# Side-chain choices in a minibinder for a ClpX-type ZB domain protein

The target is a ClpX-type ZB domain-containing protein from Listeria booriae, possibly one domain of it: MNNEIVSLYESFNKDGLALFTNKLIWFINKHKQIFSKFVFEDTLNEIKKFDAADFYLGTSEDNLEEVISSYSKQMKNATEERICYNVIHLIWDITTFMTQEVCPSCQDENLKIASSVDKTKIYKVCDNCLFTLLDNIFIDRPQEMIPATKEQVNDTEIR

The starting design is a 76-residue minibinder: RRRPYDDIIDEDLPLEDQVRRAAAIFDEVRDDPGAEERRRQLFFAVAYLLRLVLAFPLKVSPEAVETLFRIYRALR

Predicted starting complex, target first:
């Protein structure tokens, strides 16, 4: 598991965002028995259906190459638990559309567009301080969210 | 690169141990007027841990989730 994810991360520059993202999804599917120890099955079932082409990629990170290079070094001796949530968080960071709207709570990061698992609700969320809106109403951050697709982002008229 | 909470979060620890560590730091700093920056760092550490358990939920005890929310709301 460790050597496999390190090799995958080291190939990022050759692969580019779309192929790299689909390789992360493939890695989750290959190791689903291990991932299911740490991630809810409904969440895994949605991520397994992801295709990089359905998302706006890389809108939140300016220095993905440096971030992924650092992760590669950290994953060499990481526990299974740490590998699982590093992979899940990296998919989230790559696939979740970051708007130009600054978080009104912390003012340190822009809001991202997220979806409920059943795709019936659209949230604006801050990954830095957890500020969360549903229909412009402040709420506690929901337990289960997935990245919003291109179609969902376009439907919110946020660009 | 360093996050504001790198001194609090040890990503090699199991998540339940990270929650216990955050709770211990909270008990130490909650009422200390000189610990303002440490409380701010702890707020973002707890926000990070909540993001782990809420957006892509790791299987943790309900007590751990409740503890994180209690600290988060106290420091918000």
């Amino acid at each position: 598991m460790n050597n496999e994810i390190v090799s995958l991360y080291e190939s990022f520059n050759k692969d580019g965002l779309a192929l790299f993202t689909n390789k992360l999804i493939w890695f989750i599917n290959k190791h689903k028995q291990i991932f299911s120890k740490f991630v809810f099955e409904d969440t895994l079932n949605e991520i397994k259906k992801f295709d990089a082409a359905d998302f706006y990629l890389g809108t939140s990170e300016d220095n993905l190459e440096e971030v992924i290079s650092s992760y590669s070094k950290q994953m060499k001796n990481a526990t299974e638990e740490r590998i699982c949530y590093n992979v899940i968080h990296l998919i989230w960071d790559i696939t979740t559309f970051m708007t130009q709207e600054v978080c009104p709570s912390c003012q340190d990061e822009n809001l991202k567009i997220a979806s409920s698992v059943d795709k019936t609700k659209i949230y604006k969320v801050c990954d830095n301080c957890l500020f969360t809106l549903l229909d412009n109403i402040f709420i506690d951050r929901p337990q289960e969210m997935i990245p919003a697709t291109k179609e969902q982002v376009n439907d919110t008229e946020i660009r | 690169r360093r996050r504001p909470y790198d001194d609090i979060i040890d990503e090699d620890l199991p998540l339940e141990d990270q929650v216990r560590r955050a709770a211990a730091i909270f008990d130490e700093v909650r009422d200390d007027p000189g610990a303002e920056e440490r409380r701010r760092q702890l707020f973002f550490a707890v926000a990070y841990l909540l993001r782990l358990v809420l957006a892509f939920p790791l299987k943790v005890s309900p007590e751990a989730v409740e503890t994180l929310f209690r600290i988060y709301r106290a420091l918000r």

The binder's second helix lies against target residues His89 and Asp127 to Leu130. The following loop reaches a largely hydrophobic surface that includes Phe38, Phe40, Tyr85 and Trp92, while the third helix approaches target Asp140. All structures and binding outcomes here are computer predictions, not measurements.

## Step 1: A55D

With A55D, predicted binding is improved. Binder Ala55, in the loop after the second helix, only grazes target Arg141, Gln143 and Met145. Aspartate rests against target Trp92 and forms a salt bridge with Arg141, which presumably outweighs the like charge of nearby Asp127. Asp55 is carried forward.

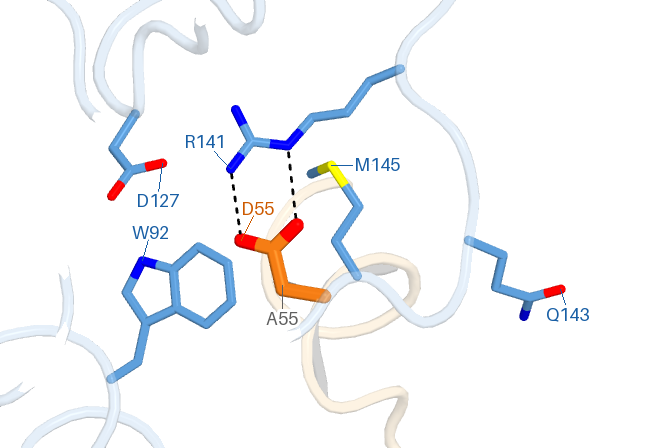
A55D near target Trp92, Asp127, Arg141, Gln143 and Met145, with the old side chain gray, the new one orange and target residues blue. Each close-up shows one of several predicted models, with close polar atoms joined by dashes; some don't hold up in repeat predictions, and the text doesn't count them.

## Step 2: L15K

L15K leaves predicted binding essentially unchanged. Leu15, in the binder's first helix, touches target Tyr85, whereas lysine finds no lasting partner. The salt bridges from binder Glu11 and Asp12 to target Arg82 also disappear, suggesting that this region contributes little. Leu15 stays.

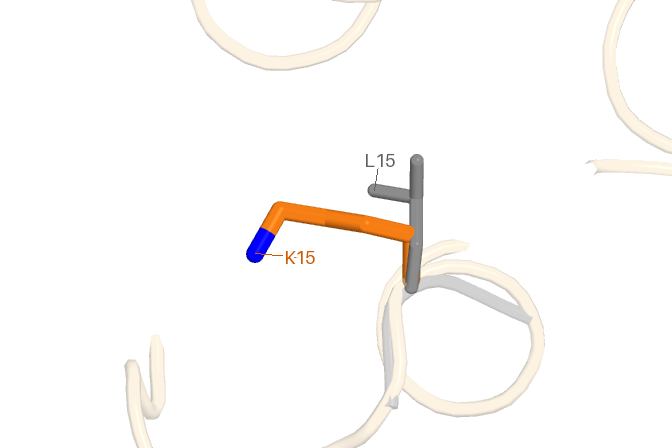
L15K, with the old binder laid onto the new pose and no target residue close enough to draw.

## Step 3: F44I

F44I is expected to reduce affinity. From the second helix, binder Phe44 covers target Cys106, Asn128 and Cys129, but isoleucine reaches only Cys129. The broad ring probably spans this patch better, and it is retained.

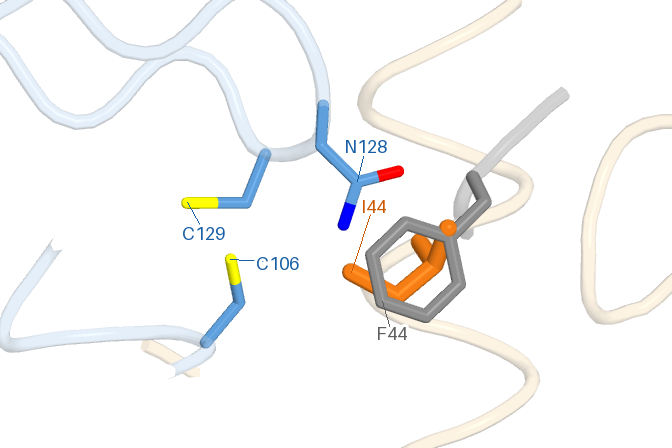
F44I beside target Cys106, Asn128 and Cys129.

## Step 4: L50F

L50F is predicted to diminish binding sharply. At this second-helix position, both leucine and phenylalanine contact target Leu130, so the contacts do little to explain the loss. The bulkier ring may fit the space poorly. Leu50 is kept.

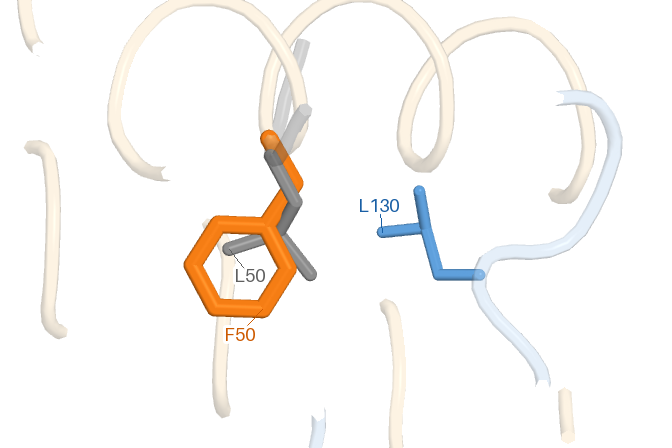
L50F next to target Leu130.

## Step 5: L54W

With L54W, the design is less likely to bind, by the model. Binder Leu54, at the end of the second helix, lies against target Arg141 and Gln143. Tryptophan also reaches Pro142 and hydrogen-bonds to the backbone of Arg141 and Pro142. The contacts therefore do not explain the decline, and leucine remains.

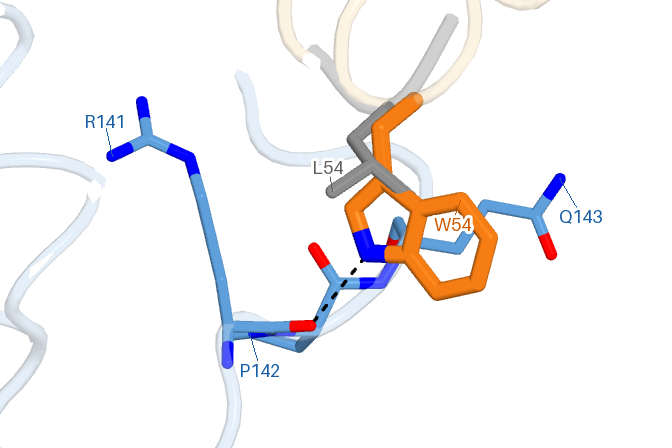
L54W alongside target Arg141, Pro142 and Gln143.

## Step 6: L58K

L58K is expected to enhance affinity. Leu58, in the binder's loop, leans on target Tyr85. Lysine preserves that contact and adds a salt bridge to target Glu81, plausibly because it combines a hydrocarbon stem with a charged tip.

Elsewhere, binder Asp55 gains a hydrogen bond to target His89, while the bridges to target Arg82 and from binder Arg51 to target Asp127 are lost. A55D+L58K becomes the best design so far.

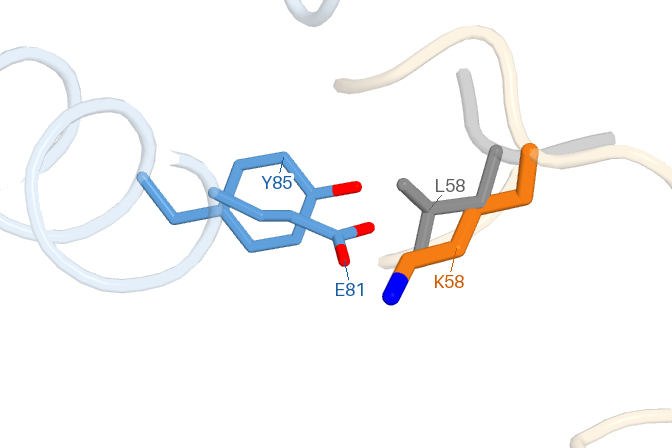
L58K with target Glu81 and Tyr85, the old binder laid onto the new pose.

## Step 7: F69Y

F69Y makes no real difference to predicted binding. Binder Phe69, in the third helix, touches target Asp140, while tyrosine has no consistent contact. Salt bridges appear elsewhere and binder Leu54 loses its backbone hydrogen bond to target Glu144, changes that may offset each other. Phe69 stays.

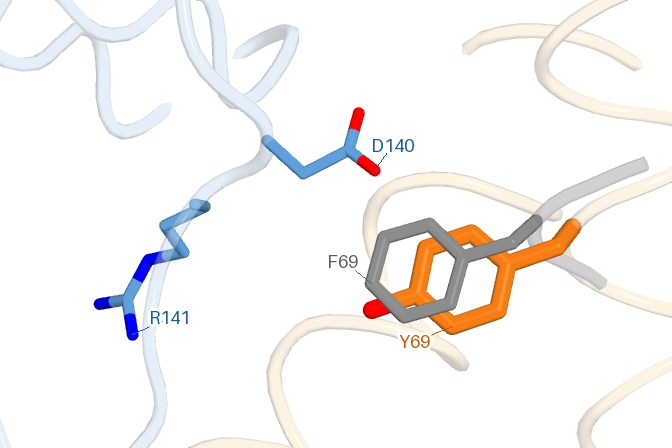
F69Y near target Asp140 and Arg141.

## Step 8: V60R

After V60R, predicted binding is about the same. Val60, in the binder's loop, has no stable partner, whereas arginine bridges to target Glu81 and hydrogen-bonds to Tyr85. However, binder Lys58 loses its contact with Tyr85, so the two long side chains may compete for one site. Val60 is retained.

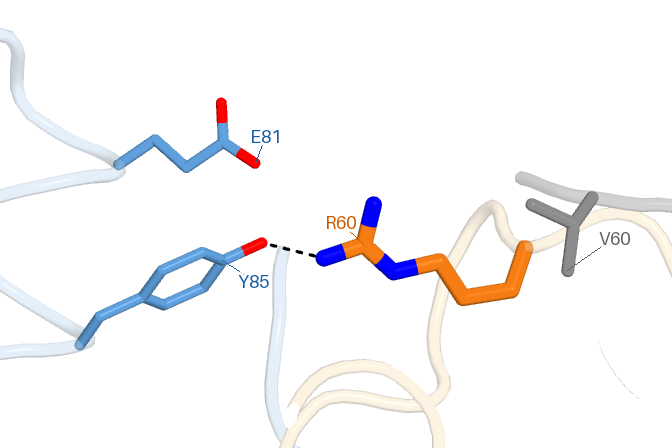
V60R with target Glu81 and Tyr85.

## Step 9: D55G

D55G greatly reduces predicted binding. Binder Asp55's hydrogen bond to target His89 and salt bridge to Arg141 give way to backbone hydrogen bonds with target Phe40 and Gln143, and the pose shifts. Glycine probably leaves space unfilled and loosens the loop. Asp55 is kept.

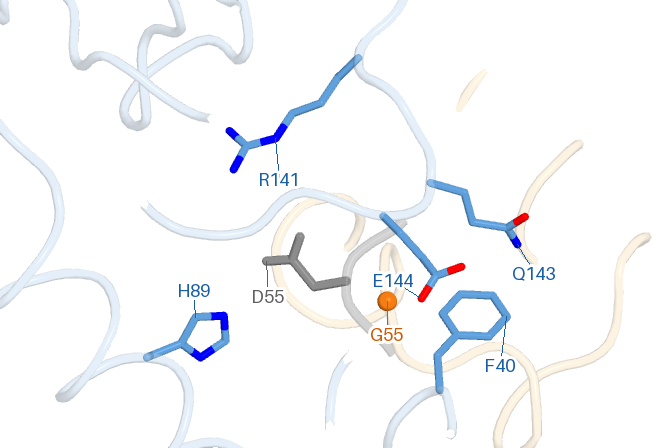
D55G among target Phe40, His89, Arg141, Gln143 and Glu144.

## Step 10: R76Q

R76Q is predicted to diminish binding. The binder's terminal Arg76 only brushes target Asp140, and glutamine is just as marginally in touch with target Phe138. Such faint contacts explain little, though attraction between arginine and the acidic Asp140 could matter at a distance. Arg76 remains.

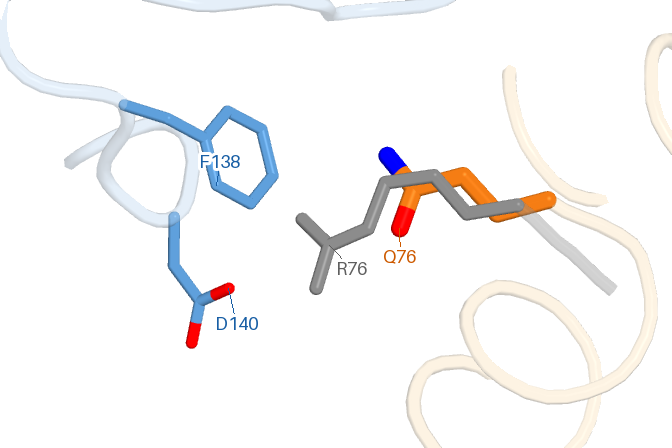
R76Q near target Phe138 and Asp140.

## Step 11: R51L

R51L makes the design far less likely to bind, by the model. Binder Arg51, in the second helix, sits against target His89, Asp127 and Leu130. Leucine touches the same residues and removes a like-charge approach to target Arg141, yet the pose shifts and binder Asp55 loses its bond to His89. Arginine's length and charge may help seat the helix beside Asp127, even without a salt bridge. It is retained.

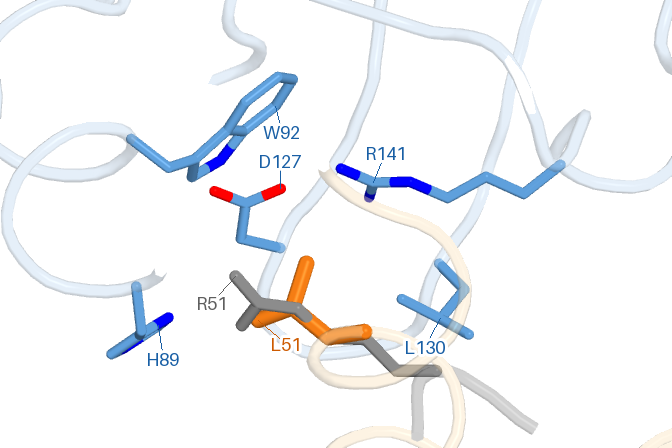
R51L among target His89, Trp92, Asp127, Leu130 and Arg141.

## Step 12: R73K

Predicted binding is effectively unchanged by R73K. Either residue forms a salt bridge from the binder's third helix to target Asp140, suggesting that the two positive groups are interchangeable here. The best design so far keeps Arg73.

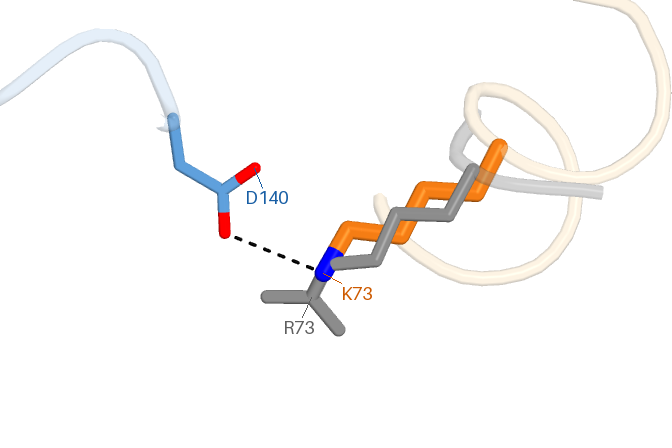
R73K beside target Asp140.

## Step 13: D55Q

D55Q is expected to reduce affinity substantially. Glutamine gives up binder Asp55's links to target His89 and Arg141, and only skims Phe40, Trp92, Arg141 and Gln143. Binder Pro57 also loses touch with target Phe38 and Val39. This longer polar side chain seems to fit poorly, and Asp55 stays.

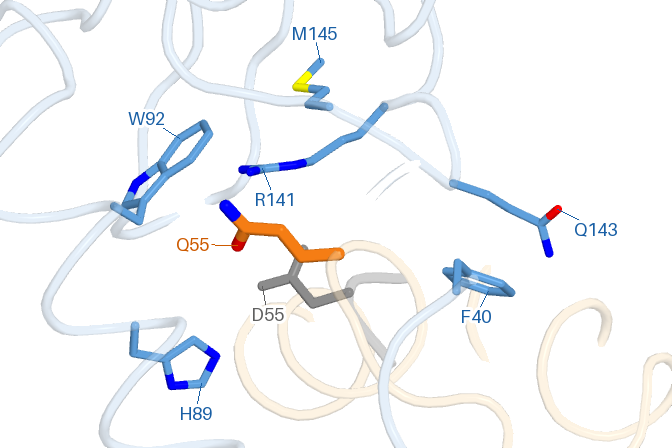
D55Q among target Phe40, His89, Trp92, Arg141, Gln143 and Met145.

## Step 14: R76Y

With R76Y, predicted binding is reduced. Tyrosine trades binder Arg76's faint contact with target Asp140 for packing against target Ser105. Both neutral replacements fare worse, which is consistent with a useful positive charge at this terminus. Arginine is kept.

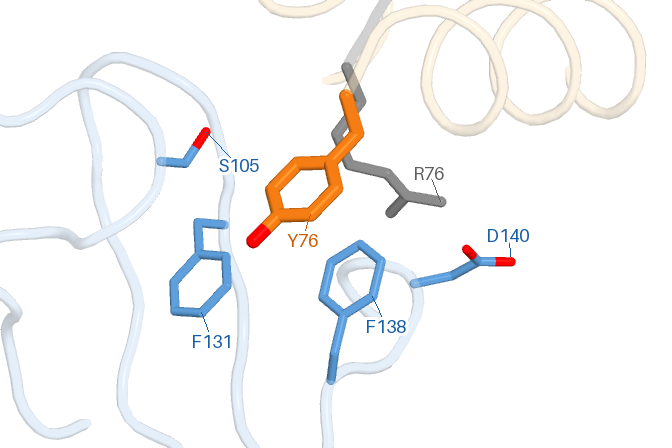
R76Y near target Ser105, Phe131, Phe138 and Asp140.

## Step 15: D55V

D55V is predicted to boost binding. Valine gives up binder Asp55's hydrogen bond to target His89 and salt bridge to Arg141, and nestles against the rings of His89 and Trp92. The pose shifts, and binder Glu11 and Asp12 regain their bridges to target Arg82.

Negative charge thus appears dispensable here. Aspartate and valine are both compact and branched, and may fill a space that alanine and glycine underfill and glutamine overshoots. Val55 is carried forward.

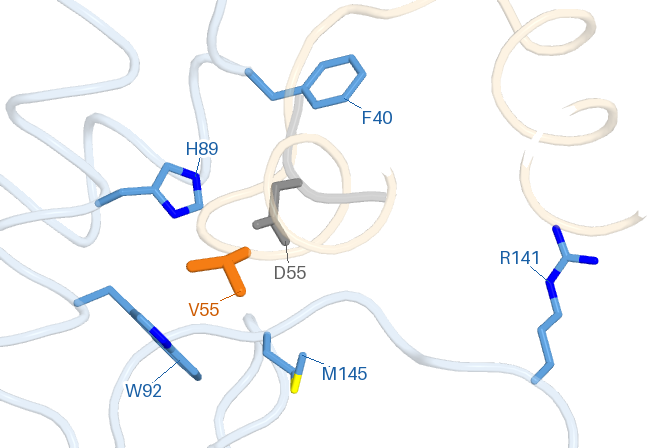
D55V among target Phe40, His89, Trp92, Arg141 and Met145.

## Step 16: V60I

V60I leaves predicted binding much as it was. Binder Val60 now lightly touches target Tyr85, and isoleucine makes no persistent contact. As with arginine, this loop position seems tolerant of change. Val60 stays.

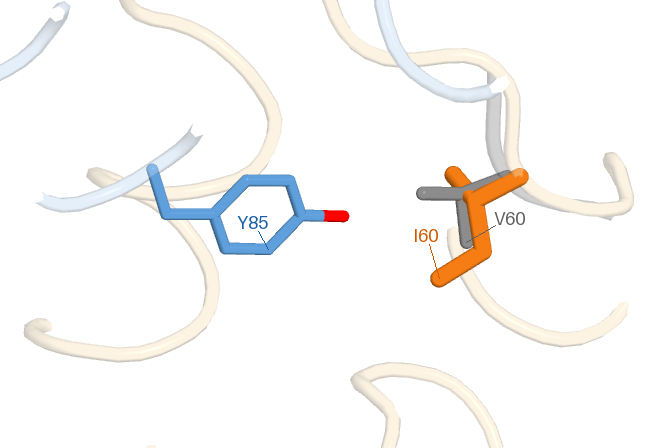
V60I near target Tyr85.

## What this target wants from a binder

The best design overall, A55V+L58K relative to the start, has far better predicted binding and a confidently modelled interface: RRRPYDDIIDEDLPLEDQVRRAAAIFDEVRDDPGAEERRRQLFFAVAYLLRLVLVFPKKVSPEAVETLFRIYRALR

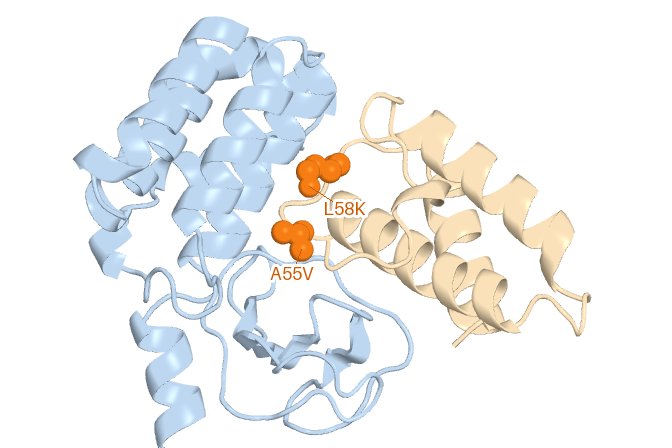
The final complex, with the target pale blue, the binder pale orange and the side chains at substitutions A55V and L58K as orange spheres.

The predictions favor a closely fitted loop, with compact, hydrophobic binder Val55 against target His89 and Trp92. Lysine is preferred to leucine at binder position 58, where it finally contacts target Val39 and Tyr85 and hydrogen-bonds to His89, without the earlier Glu81 bridge. Between them, binder Phe56 occupies a hydrophobic pocket including target Ile47, Phe50, Ile88 and Trp92, while binder Lys59 bonds to the backbone of target Ser36 and Phe38. Neither was varied, so their importance is inferred from structure.

Along the binder's second helix, the model favors aromatic Phe44 over target Cys106, Asn128 and Cys129, leucines at 50 and 54, and long, positive Arg51 beside target Asp127. Near target Asp140, it accepts arginine or lysine at binder position 73 and prefers arginine at 76. Binder positions 15, 60 and 69 tolerate the substitutions tried.

The predictions argue against large rings at binder positions 50 and 54, isoleucine at 44, glycine or glutamine at 55, and neutral replacements for Arg51 or Arg76. They appear to reward side chains that fit their space, while extra contacts alone are no guarantee of better predicted binding.